Mutating a minibinder against retinoic acid receptor responder protein 2

The target is retinoic acid receptor responder protein 2, also called chemerin, from a laurasiatherian mammal. The site is made mostly of loops, where prolines, histidines and hydrophobic side chains lie alongside positively charged ones. All structures and binding effects here are inferred by computation, and none is measured.

Target sequence: MWQLLIPLALWLGAVGLGRAELTAAQQRGLQVALEEFHKHPPVQWAFKETSVDKAEDTPFPAGTFVRLEFKLQQTSCRKKDWKKANCKIKPNGRKRKCLACIKLNSADKVLGRMVHCPIHTQVHQEPEEHQEAQCSRVERTGEDPHSYYFPGQFAFFKAPPPS

Starting binder, 83 residues: NKKLLNIVEEFLFGVADMTPEEIKKLSAKELKKLLIEILKDVKEFPGWYPPISEKEIDEYLKIFKNIKDKKSIFRLIEAIKKL

In silico complex, binder last:
Amino acid sequence: MWQLLIPLALWLGAVGLGRAELTAAQQRGLQVALEEFHKHPPVQWAFKETSVDKAEDTPFPAGTFVRLEFKLQQTSCRKKDWKKANCKIKPNGRKRKCLACIKLNSADKVLGRMVHCPIHTQVHQEPEEHQEAQCSRVERTGEDPHSYYFPGQFAFFKAPPPS
Amino acid sequence: NKKLLNIVEEFLFGVADMTPEEIKKLSAKELKKLLIEILKDVKEFPGWYPPISEKEIDEYLKIFKNIKDKKSIFRLIEAIKKL
């Protein structure tokens, strides 16, 4: 009896260690990235994520910055149906490796986004430093020195002008 | 011509993931629109695509906008299918 409870209690206490699961912000970020991908006019087919290889949250005062690395694979559905759960992945369908950087406010509104899903069949087009720089610009979106940084930040109502 | 044919092949088979049969079902107007849409996306998101200079993009846009009939486009596609 007690031994069964101990393994279960340890498993519950290690849920974050024993399971890979996306946070709510990460799930929202993935949906934003998929929407952005399918908005590209050249995309004709619905793609579905097959793995999320990295997922990171960075909190900021008014929300969350999400960074995702994930893989896509072509389905048998047209792009307009990308949200449909019954779109089957084509076994030999086209694959993409993607980086997405999404900045969300506390109401889950998108403040900035970058989605980079290059065509894998060609030689590298851009250095990784360029994508990282674009991702960093998204992370800094909405940062206004006059809005977030004021001398005396513990002042009344939180933000007298530094003038 | 070879460079133009390679780019059209890459756009239709590699970017749009179309088969020869699907391409044959499109009208000349639809093919022209698709090729122009791909070029505009290349200009806006160059990191997604093989490197194409901005000068080349503008040249290809002029070429595709001036395509007036299906025979011109299918001649290019027919050459691609033989590759």

Each mutant is made from the best design so far, the incumbent, and compared with it. Mutations are always in the binder.

We begin with D17P/F45Y, both in loops. Binder D17 forms a salt bridge with target R94 and a backbone hydrogen bond to target W45, while F45 rests on target H40. Set against the incumbent, the mutant is predicted to bind far less well. It cannot be placed reliably on the target. Proline removes a charge and a backbone NH, which may matter in this sequence background, but neither mutation is tested alone.

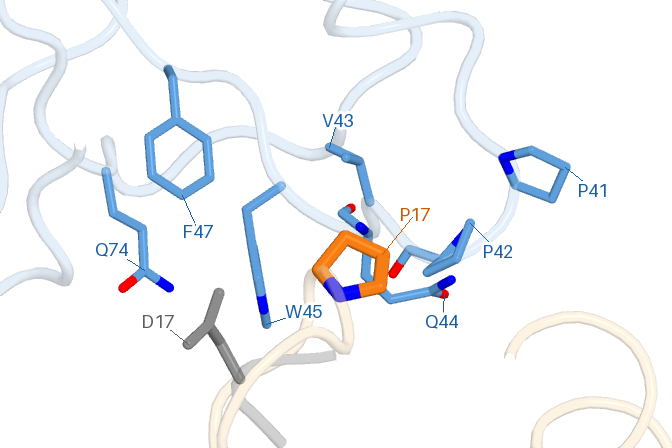
D17P overlaid on the incumbent's pose near target P42, W45 and F47, with the old side chain gray, the new one orange and target residues blue. Dashes in these pictures mark polar contacts in a single prediction; the description keeps to bonds found in a majority of the models.

In E10D/F13Y/Y49R, binder E10 only grazes target Q122, F13 makes a backbone hydrogen bond to target R94, and Y49 lies against target I119. The prediction is that the trio greatly weakens binding. No dependable arrangement emerges. Arginine may be a poor substitute for an aromatic ring beside isoleucine, though the two mutations in helix 1 could also contribute.

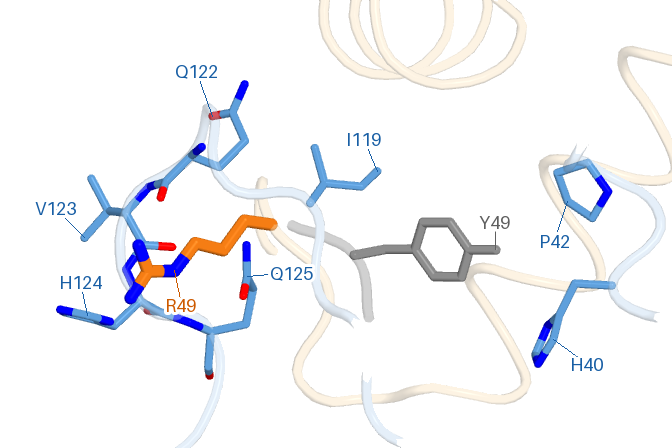
Y49R overlaid on the incumbent's pose, near target H40, I119 and Q122.

E37G/G47A/Y49F alters binder E37, which touches target P41; G47, which skims target H116, P118 and E126; and Y49, the partner of target I119. Computed affinity stands far below the incumbent's. The new contacts are uncertain. Glycine could loosen helix 3, alanine could strain the loop, or the tyrosine hydroxyl could be missed.

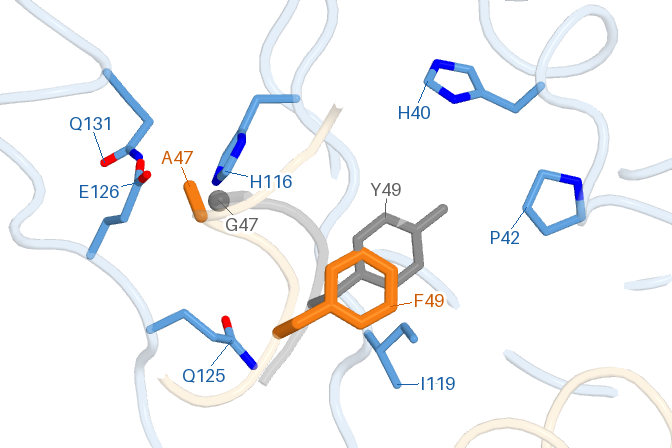
G47A and Y49F overlaid on the incumbent's pose, near target H116, I119 and E126.

Next comes A16L/D41Y. Binder A16 brushes target P42, Q44 and W45, while D41, in helix 3, hydrogen-bonds to target H40 and leans on P42. Looking at this pair, the predicted verdict is strongly unfavorable. The binder finds no clear position. Both replacements are bulkier, so crowding is plausible, as is loss of the bond to histidine.

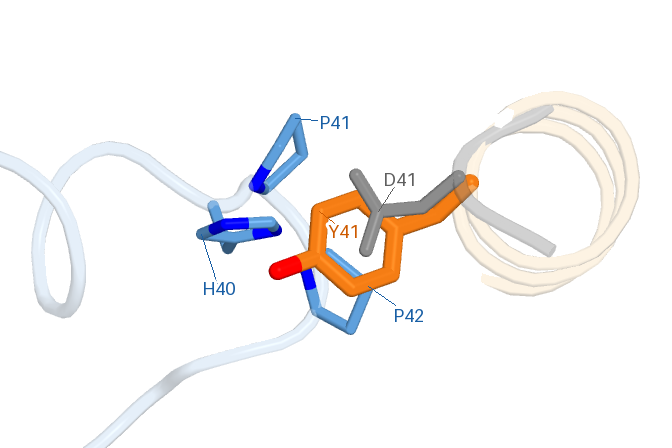
D41Y overlaid on the incumbent's pose, beside target H40, P41 and P42.

V15W/D41M/W48A changes D41 again, along with V15, which touches target P42 and I119, and W48. That tryptophan nestles against target F37, H40, V115, H116 and C117 and hydrogen-bonds to the backbones of V115 and I119. The modelled effect on binding is sharply negative. No trustworthy complex results. Alanine probably leaves the indole's space empty, although the other mutations may share the blame.

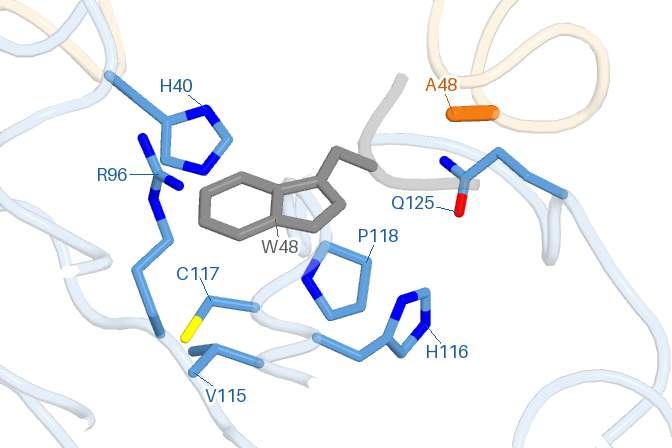
W48A overlaid on the incumbent's pose, near target H40, V115, H116 and C117.

D17K/P46R/Y49T replaces D17, paired with target R94; P46, just within reach of target E126; and Y49, against target I119. The computed verdict on binding: much worsened. Placement is again unresolved. Lysine might be repelled by R94, and threonine might cover less of I119, but these effects cannot be separated.

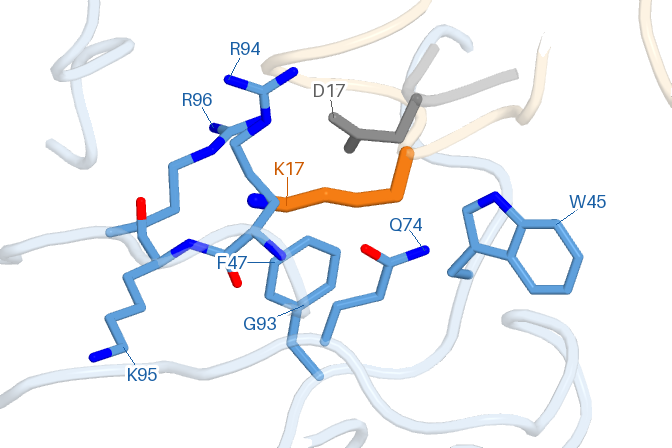
D17K overlaid on the incumbent's pose, near target W45, R94 and R96.

In E22D/E37I/F45Y, binder E22 in helix 2 sits against target W45, E37 against target P41, and F45 against target H40. Set against the incumbent, this mutant shows superior predicted binding, and all three mutations are carried forward. D22 and Y45 keep their predecessors' partners, while I37 reaches target P42 as well as P41. A branched hydrophobic side chain plausibly suits those proline rings better than glutamate, though the credit belongs to the set.

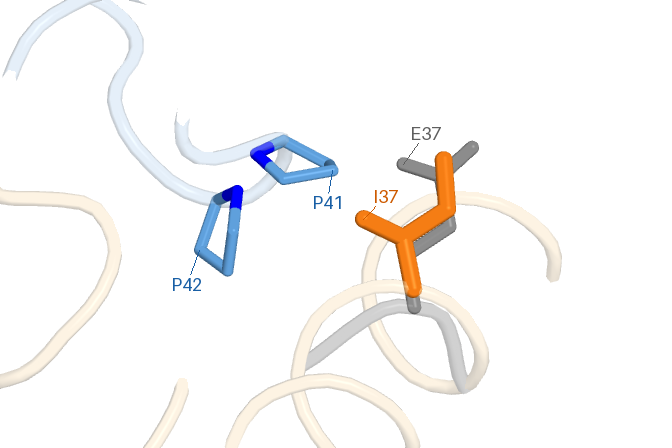
E37I beside target P41 and P42, with the old binder overlaid on the new pose.

M18K/I37L changes M18, in faint contact with target W45, and the isoleucine on target P41 and P42. The expectation is that the pair weakens binding greatly. The binder shifts: L37 keeps only P41, K18 hydrogen-bonds to target Q44, and E10 meets target T121, while binder D17 and D22 lose hold of target W45. The gains apparently do not repay the losses around the proline and tryptophan.

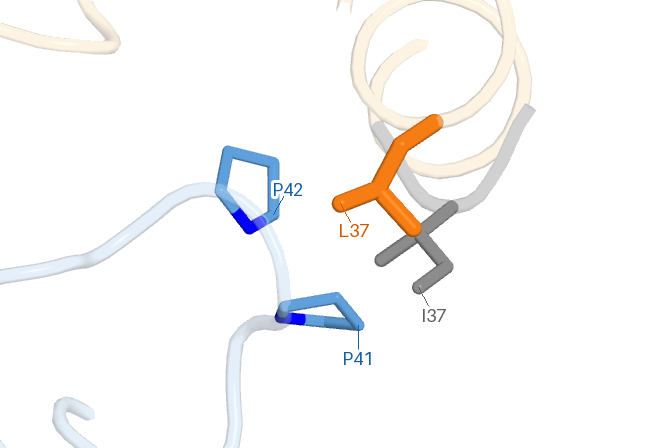
I37L beside target P41 and P42.

E10I/D22A replaces E10, which now has no lasting target contact, and D22, which rests on target W45. Predicted affinity falls far below the incumbent's. The binder moves, I10 merely grazes target I119, and A22 has no stable partner. Alanine may be too short to reach W45, though the new hydrophobic residue could also encourage the shift.

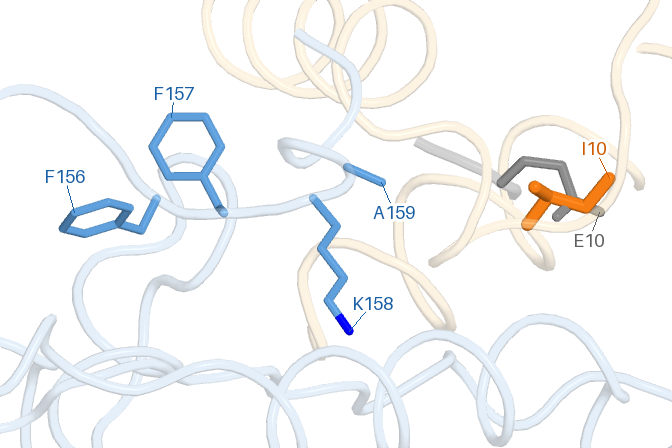
E10I with target F156, F157, K158 and A159.

D41E/Y45N/W48Y alters the binder residues around target H40: D41 hydrogen-bonds to it, Y45 lies on it, and W48 spans from it to target V115, H116 and C117. For this trio, the modelled verdict is strongly unfavorable. In a shifted pose, E41 keeps the hydrogen bond, but N45 only brushes target F154 and F157. Y48 touches target H116 and E126 and makes a backbone hydrogen bond to Q122, giving up most of tryptophan's contacts. Binder V15 gains a backbone bond to target R96, and M18 settles on target Q44 and W45, yet the lost aromatic packing probably matters more.

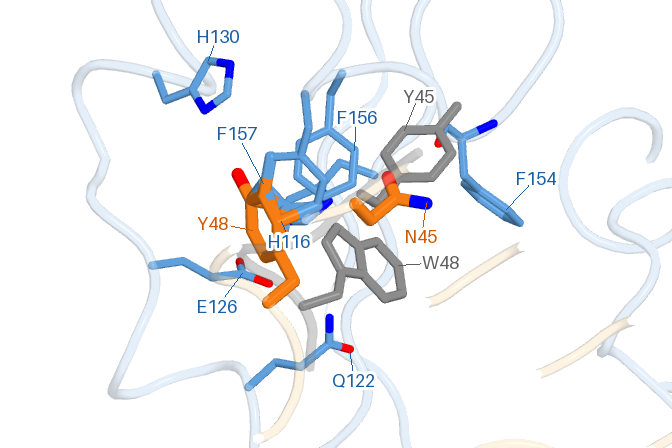
W48Y and Y45N with target H116, Q122, E126, F154 and F157, the old binder overlaid on the new pose.

I7K/D17P changes I7, which has no regular target partner, and D17, which now forms salt bridges with target R94 and R96 besides its backbone bond to W45. The predicted effect on binding is positive, and both mutations join the incumbent. The binder repositions, setting P17 against target P42, V43 and F47. Binder G14 and A16 gain backbone hydrogen bonds to target R94, and M18 meets target Q44. Proline seems to trade salt bridges for a hydrophobic fit; K7 stays out of contact, though an indirect role is possible. Recall that D17P/F45Y fares badly in the starting sequence. Both are present here, so their effect appears to depend on the other mutations.

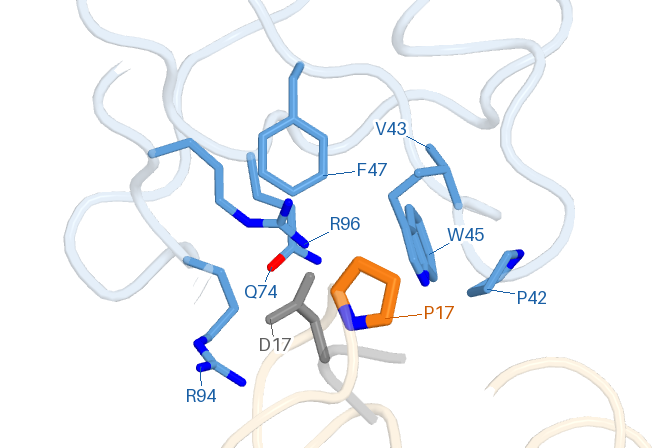
D17P among target P42, V43, F47, R94 and R96.

In D22E/L34D, binder D22 now rests on target W45, hydrogen-bonds to Q74 and forms a salt bridge with K90, while binder L34 lightly touches target P42 and Q44. The predicted verdict: binding is much worsened. The complex is too uncertain to inspect. Glutamate may overreach aspartate's partners, or a charge in place of leucine may disturb the packing of helix 3.

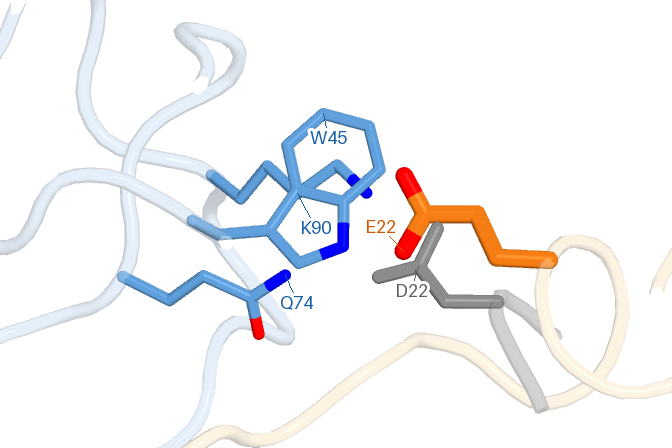
D22E overlaid on the incumbent's pose, near target W45, Q74 and K90.

F74L/I80L alters helix 5, where neither residue keeps contact with the target. Set against the incumbent, its computed binding is about the same, so the incumbent stays. Neither leucine engages the target, and such conservative swaps probably leave the fold intact.

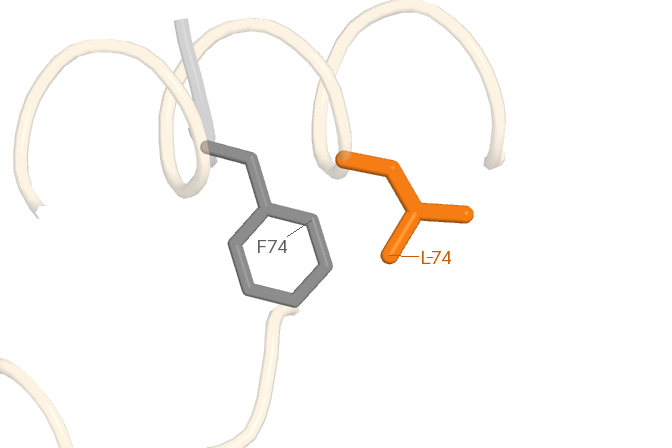
F74L, with the old binder overlaid on the new pose and no target residue close enough to draw.

V8L/E44K/F74L changes residues in helices 1, 3 and 5, none with a persistent target partner. The prediction is that binding is essentially unchanged, and the mutations are not kept. The replacements also stay out of contact, which likely explains why even a charge reversal is tolerated.

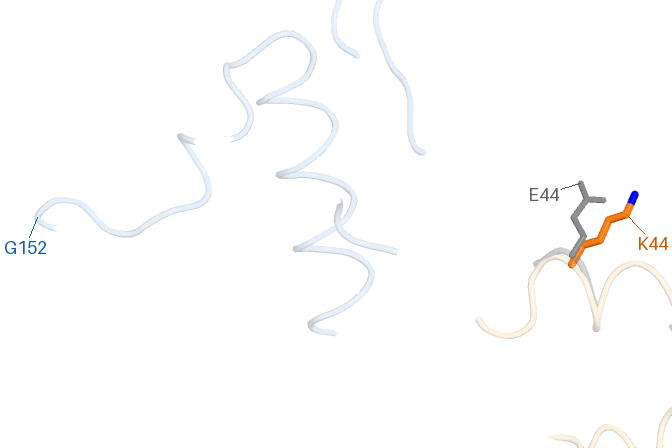
E44K near target G152.

P20K/E44K pairs that reversal with a mutation at P20 in helix 2, also free of steady target contact. Expected affinity stands roughly level with that of the incumbent, which remains. Neither lysine finds a partner, so the added positive charge seems to go unused.

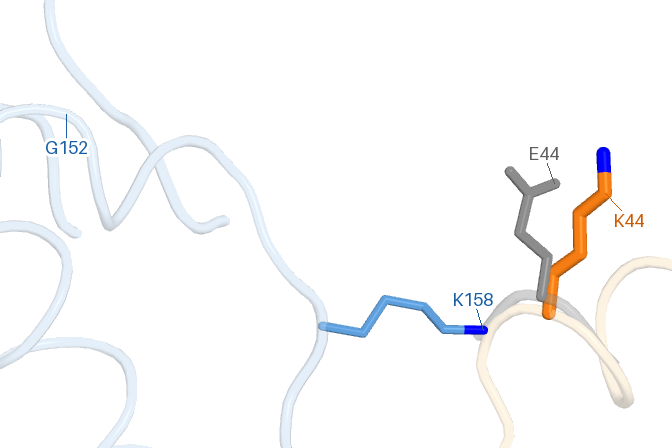
E44K near target G152 and K158.

V8L/P20K recombines mutations at positions that do not engage the target. Looking at this pair, the computed verdict is neutral, and neither is adopted. L8 and K20 form no lasting contacts, presumably leaving the interface as it is.

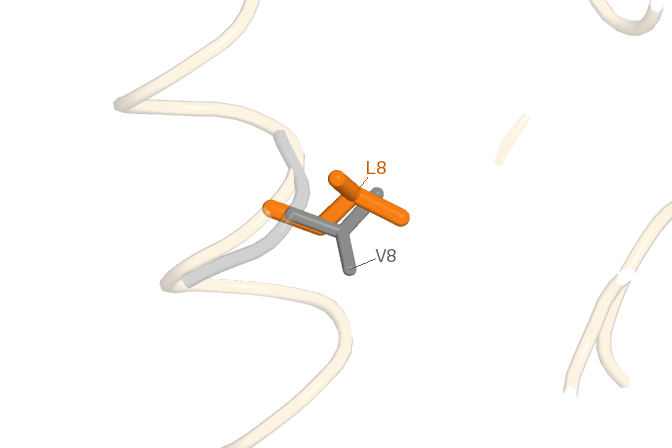
V8L, with no target residue close enough to draw.

The best design overall is I7K/D17P/E22D/E37I/F45Y. It is predicted to bind far better than the start, and its interface is modelled with confidence.

Final sequence: NKKLLNKVEEFLFGVAPMTPEDIKKLSAKELKKLLIIILKDVKEYPGWYPPISEKEIDEYLKIFKNIKDKKSIFRLIEAIKKL

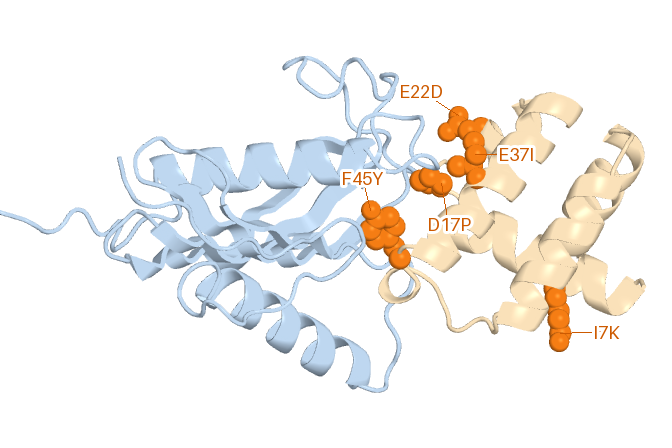
The whole final complex, with the target pale blue, the binder pale orange and side chains that differ from the start as orange spheres.

Around target H40, the predictions favor aromatic rings and a short hydrogen-bonding side chain. Binder W48 lies against target F37, H40, H116 and C117 and pairs its backbone with that of I119. Binder Y45 covers H40, and D41 hydrogen-bonds to it. The neighboring nonpolar surfaces call for hydrophobic partners: binder I37 and I38 at the target's P41 and P42, binder V15 and Y49 on target I119, and binder P50 on target H120.

Across the rest of the site, the predictions favor backbone hydrogen bonds from binder F13, G14 and A16 to target R94, together with proline at 17 against target P42, V43 and F47, a choice supported only alongside the other retained mutations. Binder M18 covers target Q44 and W45, and a short acid at 22 meets target W45, Q74 and K90.

The predictions argue against shrinking binder W48, replacing D41 or Y49, putting lysine at 17 or 18, and exchanging D22 or I37 even for close relatives, though each warning comes from mutants carrying several mutations. The substitutions tried at 8, 20, 44, 74 and 80, outside the interface, offer no predicted gain.